The surface that this nanobody (VHH) covered was made up of the target's N-terminal strand and the faces of two helices, with hydrophobic side chains lying among several acidic ones. The target was a type II toxin-antitoxin system RelE/ParE family toxin from Cytophagales, or possibly one domain of it.

Target sequence: MTDIYFSQEAEQQLEEIVNYLSENWSEQVKINFLALLADKLQLIVQMPEMYRRSEKREGLRECVLNRQTVLYYKTTPDSIEVVALLSARRGPDE

Starting nanobody: QVQLQESGGGLVQAGGSLRLSCAASGTDLKIDAVGWYRQAPGKERELVAGIRPGVVKRYADSVKGRFTISRDNAKNTVYLQMNSLKPEDTAVYYCAVGVYGVTFRESDFDYWGQGTQVTVSS

Here is the predicted structure of the unmutated complex.
Amino acid sequence: MTDIYFSQEAEQQLEEIVNYLSENWSEQVKINFLALLADKLQLIVQMPEMYRRSEKREGLRECVLNRQTVLYYKTTPDSIEVVALLSARRGPDE
Amino acid sequence: QVQLQESGGGLVQAGGSLRLSCAASGTDLKIDAVGWYRQAPGKERELVAGIRPGVVKRYADSVKGRFTISRDNAKNTVYLQMNSLKPEDTAVYYCAVGVYGVTFRESDFDYWGQGTQVTVSS
């Protein structure tokens, strides 16, 4: 399977989310988010077309990580690019 | 405390292969940033390959297509498979871990191995 990488924008967005969770909630909330992200990305690498095409962002697929965060990605024959990681910047849902 | 155990370095002929291993305890490498760095004599330390949460990988241009980073979650171990080795790959190779890290900036790596020598003869 082709490697997965983040765009510069997605890398910045991930860092912002992680910092927000650590600063405003707890280290455990940050850890839980990273574990969730890792699991979802592994699924995307294994089955790049498993998540639906986005209605809002043409040419992208969207993976809902949790109630606050959606991951947008695209596939090419050679790679998978995470284009954006968009969040409401609030704590995790109960 | 995070503990790192590197292995797999050595002497190899040009064109040969080696596999470096970095086994960790005290952290879950699946959710950490893990980097392989190398430093040749008189040179600055450079990132060779990295893997971070969600199997996101990055390679130095000089090793793309020849080196592969991978992670075995069951063994909590990260590997660097080095194929088609060149004399220019001669260096001390370091495993580095950023606990829950999301970047490959060298300053964001919290724990470093002692290094393993890789020597590629012509």

All structures and binding outcomes here were computed, and none was measured in the lab. Residues are numbered sequentially along each chain, not by an antibody scheme. Both chains started with a K30 and an I31, so watch which is meant. Each candidate carried one replacement in the binder and was compared with the baseline, the best design up to that point.

R105H, in CDR3, likely made the nanobody a looser binder than the baseline, according to the prediction. R105 had formed a salt bridge with the target's E15, and with histidine the model could not place the binder reliably. Histidine is shorter and mostly uncharged at neutral pH, so it was probably a poor substitute in that ion pair.

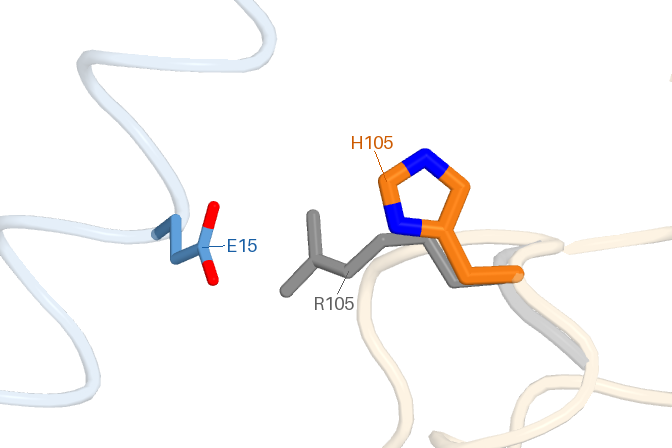
R105H near the target's E15, with the variant laid onto the earlier design's pose; in the close-ups the old side chain is gray, the new one orange and target residues blue. Each close-up shows one of several predicted models, with close polar atoms joined by dashes; only those that persist from model to model count as bonds in the text.

The interaction made by the R58L variant lost predicted strength against the baseline. This CDR2 arginine had been paired with the target's E11. Leucine offers a carboxylate neither charge nor hydrogen bonds, which may be why no dependable complex emerged.

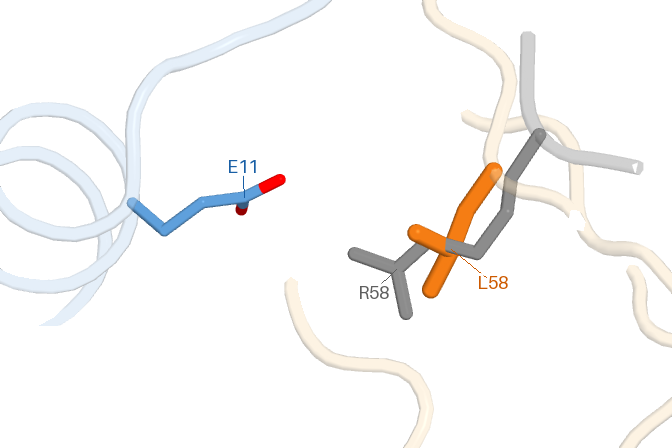
R58L shown with the target's E11.

Y100N, in CDR3, appeared to have no real effect on modelled binding. The tyrosine had rested against the target's I31. Asparagine kept that contact and added a hydrogen bond to the target's E27, plus one involving backbone with the target's K30. The new bonds may only have offset the loss of the ring's surface, and the baseline kept Y100.

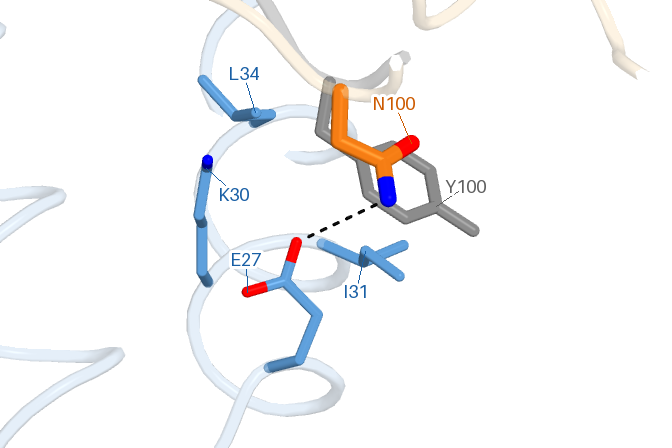
Y100N with target residues E27, K30, I31 and L34.

The complex between the target and the K30P variant was predicted to bind less tightly than the baseline. The binder's K30, in CDR1, had made a salt bridge to the target's D39, and the proline version had no trustworthy pose. Proline both removes the charge and restricts the backbone, and either could have been responsible.

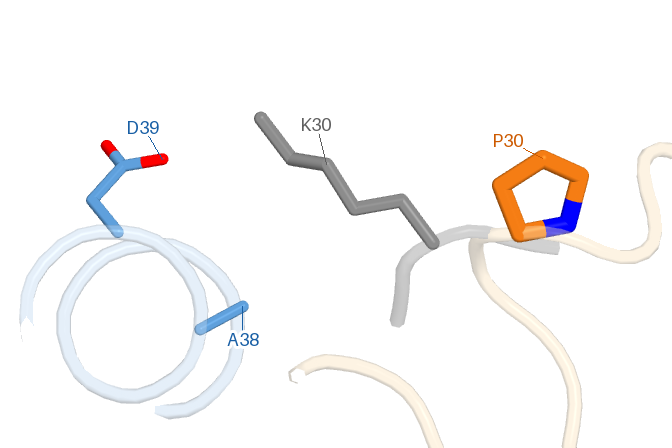
The binder's K30P replacement beside the target's A38 and D39.

With K57S, in CDR2, the result was a looser predicted binder than the baseline. K57 had lain against the target's D3 and formed a salt bridge with it, while its backbone hydrogen-bonded to that of the target's I4. The serine variant could not be docked with confidence. Serine can make the same backbone bond in principle, so the likelier loss was lysine's reach and charge.

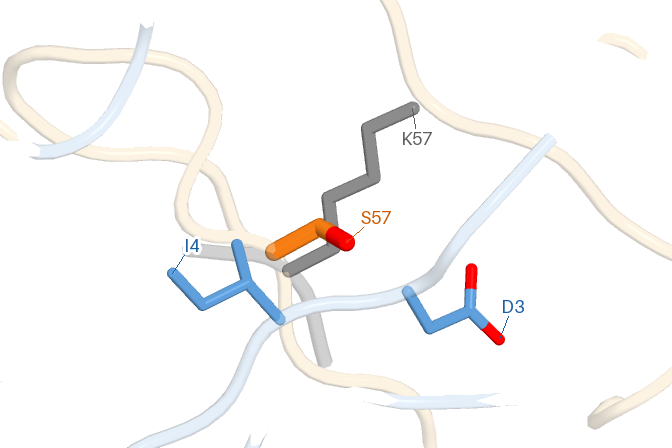
K57S with the target's D3 and I4.

T103D likely loosened binding relative to the baseline, going by the model. This CDR3 threonine had only grazed the target's E15, and with aspartate the binder's placement became uncertain. Repulsion was a plausible cause, since the replacement put a negative charge close to a glutamate.

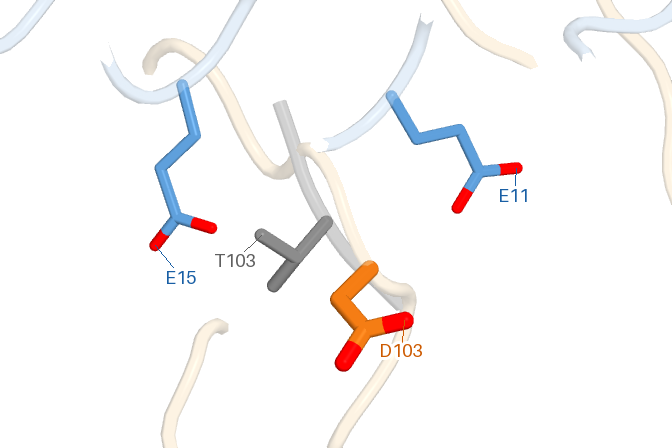
T103D laid onto the earlier design's pose, with the target's E11 and E15.

The R105Y variant lost computed binding strength against the baseline. The arginine's salt bridge to the target's E15 was gone, and no convincing pose took its place. Tyrosine is large and can donate a hydrogen bond, but like histidine it apparently could not stand in for a full positive charge.

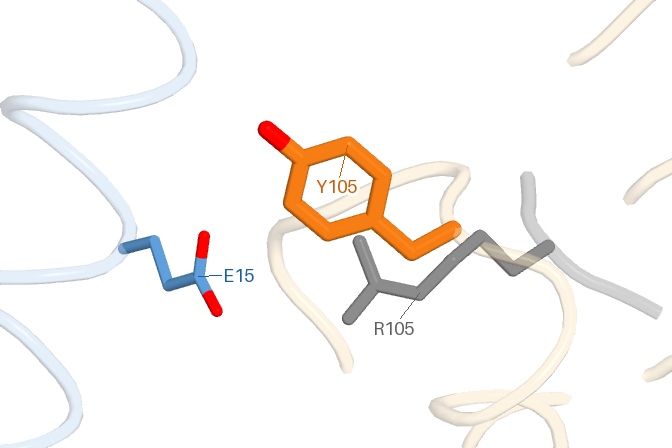
R105Y and the target's E15.

Y100F appeared to impair predicted binding. Although phenylalanine retained the ring that had leaned on the target's I31, the model did not settle on a complex. Since asparagine had been tolerated, a polar group may have mattered more here than an aromatic ring, though the tyrosine's contacts revealed no specific job for its hydroxyl.

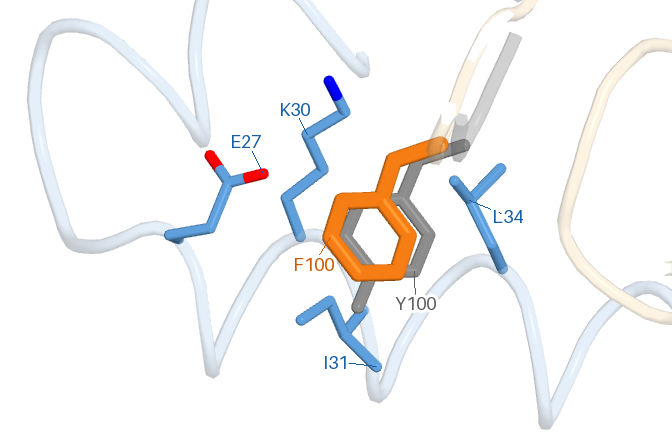
Y100F among target residues E27, K30, I31 and L34.

The Y59H complex was expected to bind about as tightly as the baseline. Y59, in CDR2, had just brushed the target's D3, and histidine made no consistent target contact, while the binder's T103 settled against the target's E15. There was seemingly little to lose at such a peripheral position, and the replacement was not kept.

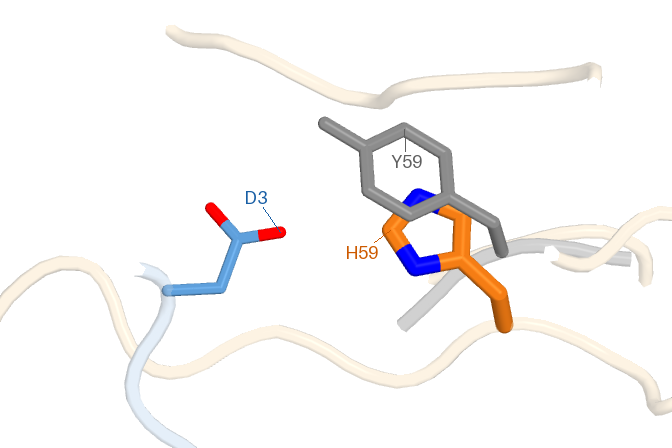
Y59H next to the target's D3.

R52M, also in CDR2, gave a tighter predicted binder and became the new baseline. R52 had formed a salt bridge with the target's E11, whereas methionine had no lasting contact with the target at all, so the contacts did not explain the gain. One possibility was that R58 already satisfied E11, and a second arginine cost more to desolvate than it returned.

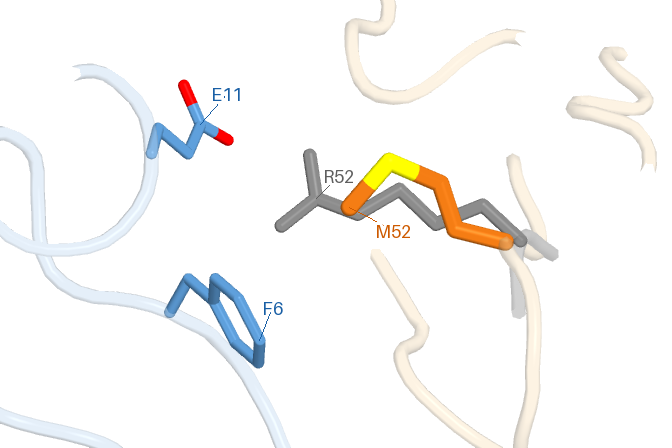
R52M with the target's F6 and E11.

I31L, in the binder's CDR1, likely tightened binding in the model, and it was carried forward alongside R52M. Isoleucine had sat against the target's L34 and A35, while leucine only skimmed A35. Reduced contact does not account for an improvement. Moving the side chain's branch away from the backbone may have suited the loop better, but that is a guess.

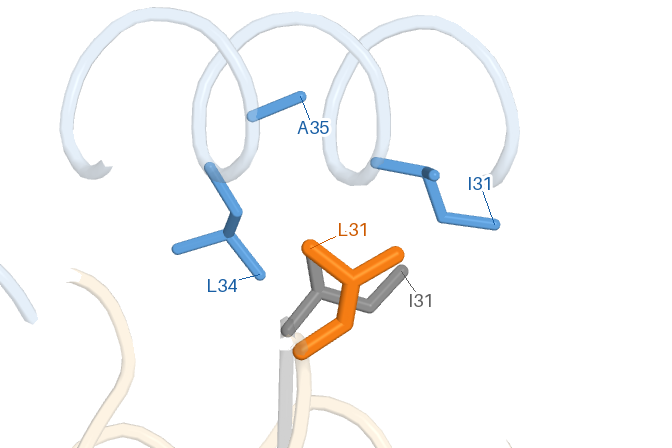
The binder's I31L replacement with the target's I31, L34 and A35.

The V56W variant lost a great deal of predicted strength against the baseline. This CDR2 valine had nestled against Y5 and F6 on the target's strand. Tryptophan kept F6, gave up Y5 and reached I4, L14 and L41, and the binder's Y100 gained a backbone hydrogen bond with the target's K30. Despite the extra partners, the bulky ring probably disturbed the fit along the strand, which favors compact β-branched residues.

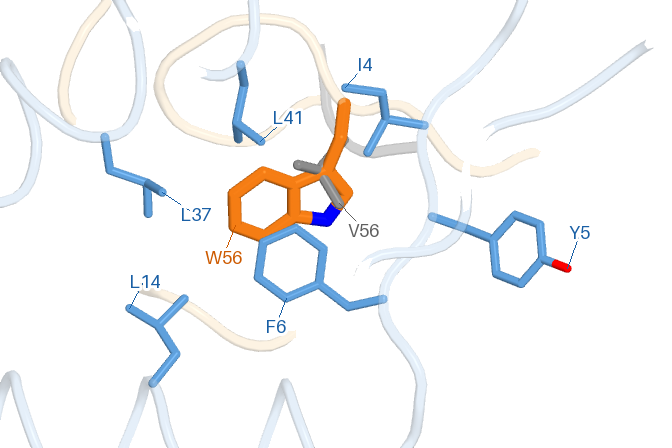
V56W with target residues I4, Y5, F6, L14, L37 and L41.

R105L appeared to impair modelled binding severely. Leucine could not reproduce the salt bridge to the target's E15, and the binder was left without a well-defined position. Histidine, tyrosine and leucine differ widely in shape and polarity, so their shared lack of arginine's long, charged side chain was the simplest explanation for all three losses.

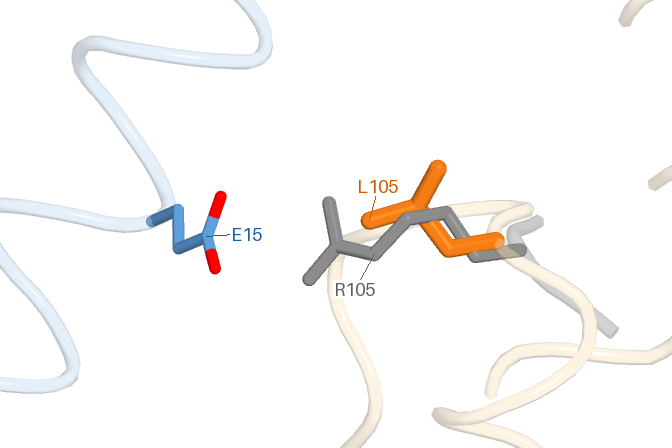
R105L and the target's E15.

The complex with the P53L variant was predicted to bind far more tightly than the baseline, and the replacement was adopted. Proline, in CDR2, had made only glancing contact with the target's A38 and L41. Leucine pressed against L34, L37 and L41, and the binder's V55 also gained contact with L41, although V102 lost its contact with the target's E15. The longer side chain seemed to fill a leucine-lined patch that proline could hardly reach. Freeing the backbone from the proline ring may have helped too.

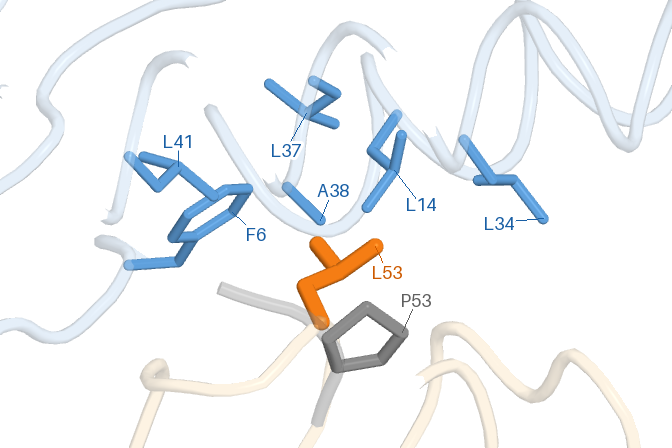
P53L with target residues F6, L14, L34, L37, A38 and L41.

Y59F produced about as tight a predicted binder as the baseline, which now carried R52M, I31L and P53L. Phenylalanine brushed the target's D3 just as lightly as tyrosine had. The hydroxyl apparently contributed little, and Y59 stayed.

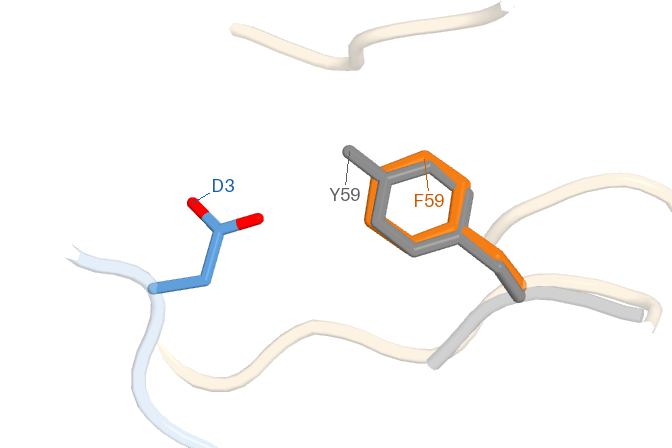
Y59F beside the target's D3.

V56T likely made for a looser binder than the baseline, as computed. Threonine kept valine's contacts with the target's Y5 and F6, and the binder's L53 picked up F6 as well. The shape was nearly unchanged, so the cost probably came from putting a hydroxyl in place of a methyl against aromatic residues. Together with V56W, this suggested a site that needed to be both small and nonpolar.

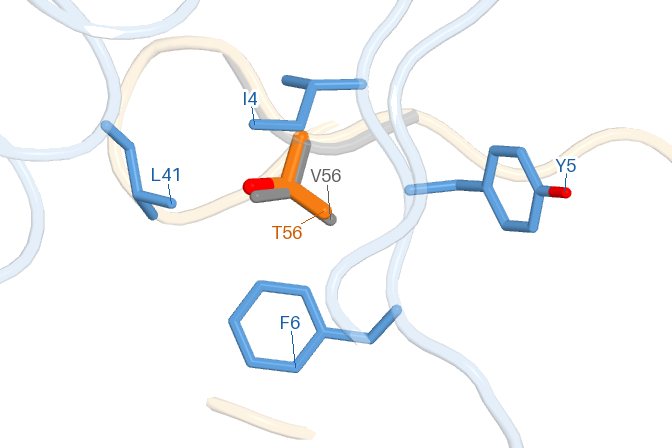
V56T with the target's I4, Y5, F6 and L41.

The interaction made by the Y59R variant roughly kept the baseline's predicted strength. Arginine turned a marginal contact with the target's D3 into a salt bridge, yet earned no place in the design. The binder's K57 already paired with D3, so a second cation may have had little to add.

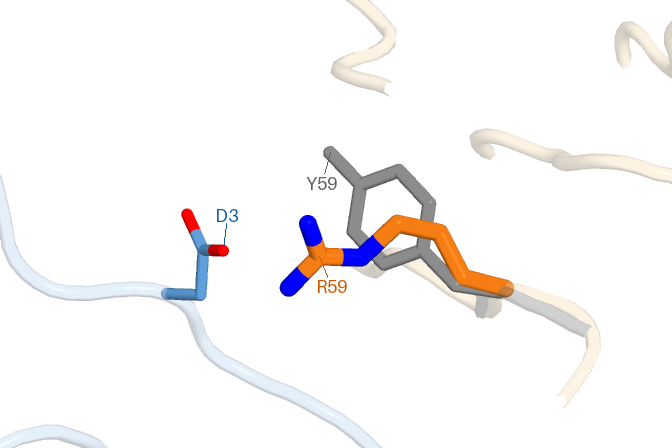
Y59R and the target's D3.

V55I, in CDR2, appeared to leave predicted binding essentially unchanged. Valine had contacted the target's I4, L41 and V45, and isoleucine held all three and added Q42. The binder's L31 and Y100 also both gained contact with the target's L34. There was evidently room for another carbon but no clear reward for it, so V55 remained.

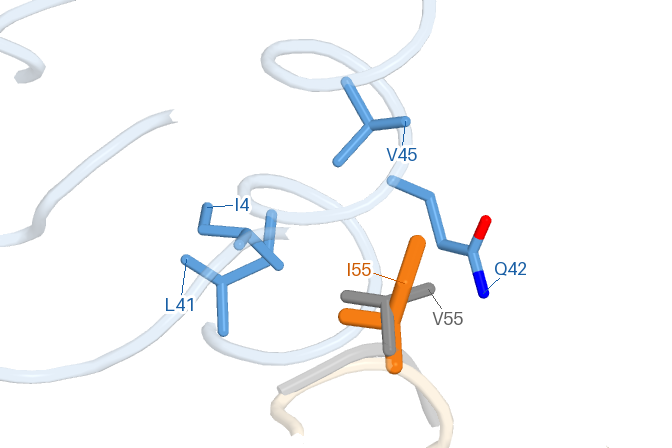
V55I with target residues I4, L41, Q42 and V45.

The best design overall therefore combined I31L, R52M and P53L. It had a confidently modelled interface and was predicted to bind far better than the starting nanobody.

Final nanobody: QVQLQESGGGLVQAGGSLRLSCAASGTDLKLDAVGWYRQAPGKERELVAGIMLGVVKRYADSVKGRFTISRDNAKNTVYLQMNSLKPEDTAVYYCAVGVYGVTFRESDFDYWGQGTQVTVSS

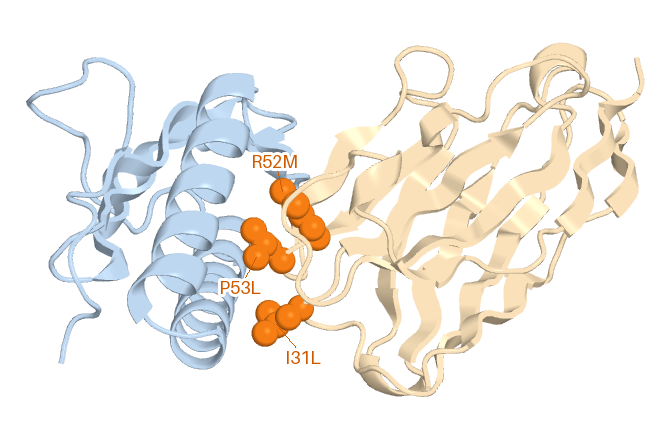
The whole final complex, with the target in pale blue, the binder in pale orange and the side chains that differ from the start as orange spheres.

For this target, the predictions favored a hydrophobic center built largely from CDR2. That meant leucine at binder position 53 against the target's L34, L37 and L41, valine or isoleucine at 55 against I4, L41 and V45, and a small nonpolar valine at 56 against Y5 and F6. Around these, the binder's L31 met the target's A35, and V102 met L14, V18 and L34, though position 102 was never varied. Binder position 100, by the target's I31, accepted tyrosine or asparagine.

The predictions also favored one long, positively charged partner for each of three target acids: K57 for D3, R58 for E11 and R105 for E15. Doubling up brought no benefit, as methionine outdid arginine at 52 and position 59 was indifferent to everything tried. Lysine was preferred to proline at binder position 30, although its salt bridge to the target's D39 was not among the final contacts.

The changes that the predictions disfavored were removing the charge at binder positions 57, 58 or 105, adding bulk or polarity at 56, using phenylalanine at 100, and placing an acid at 103 near the target's E15. The binder's D108 also lay close to E15 in the final model, a possible repulsion that went untested. Extra contacts alone were a poor guide, and the largest predicted gain came from fitting an aliphatic side chain against the target's leucines.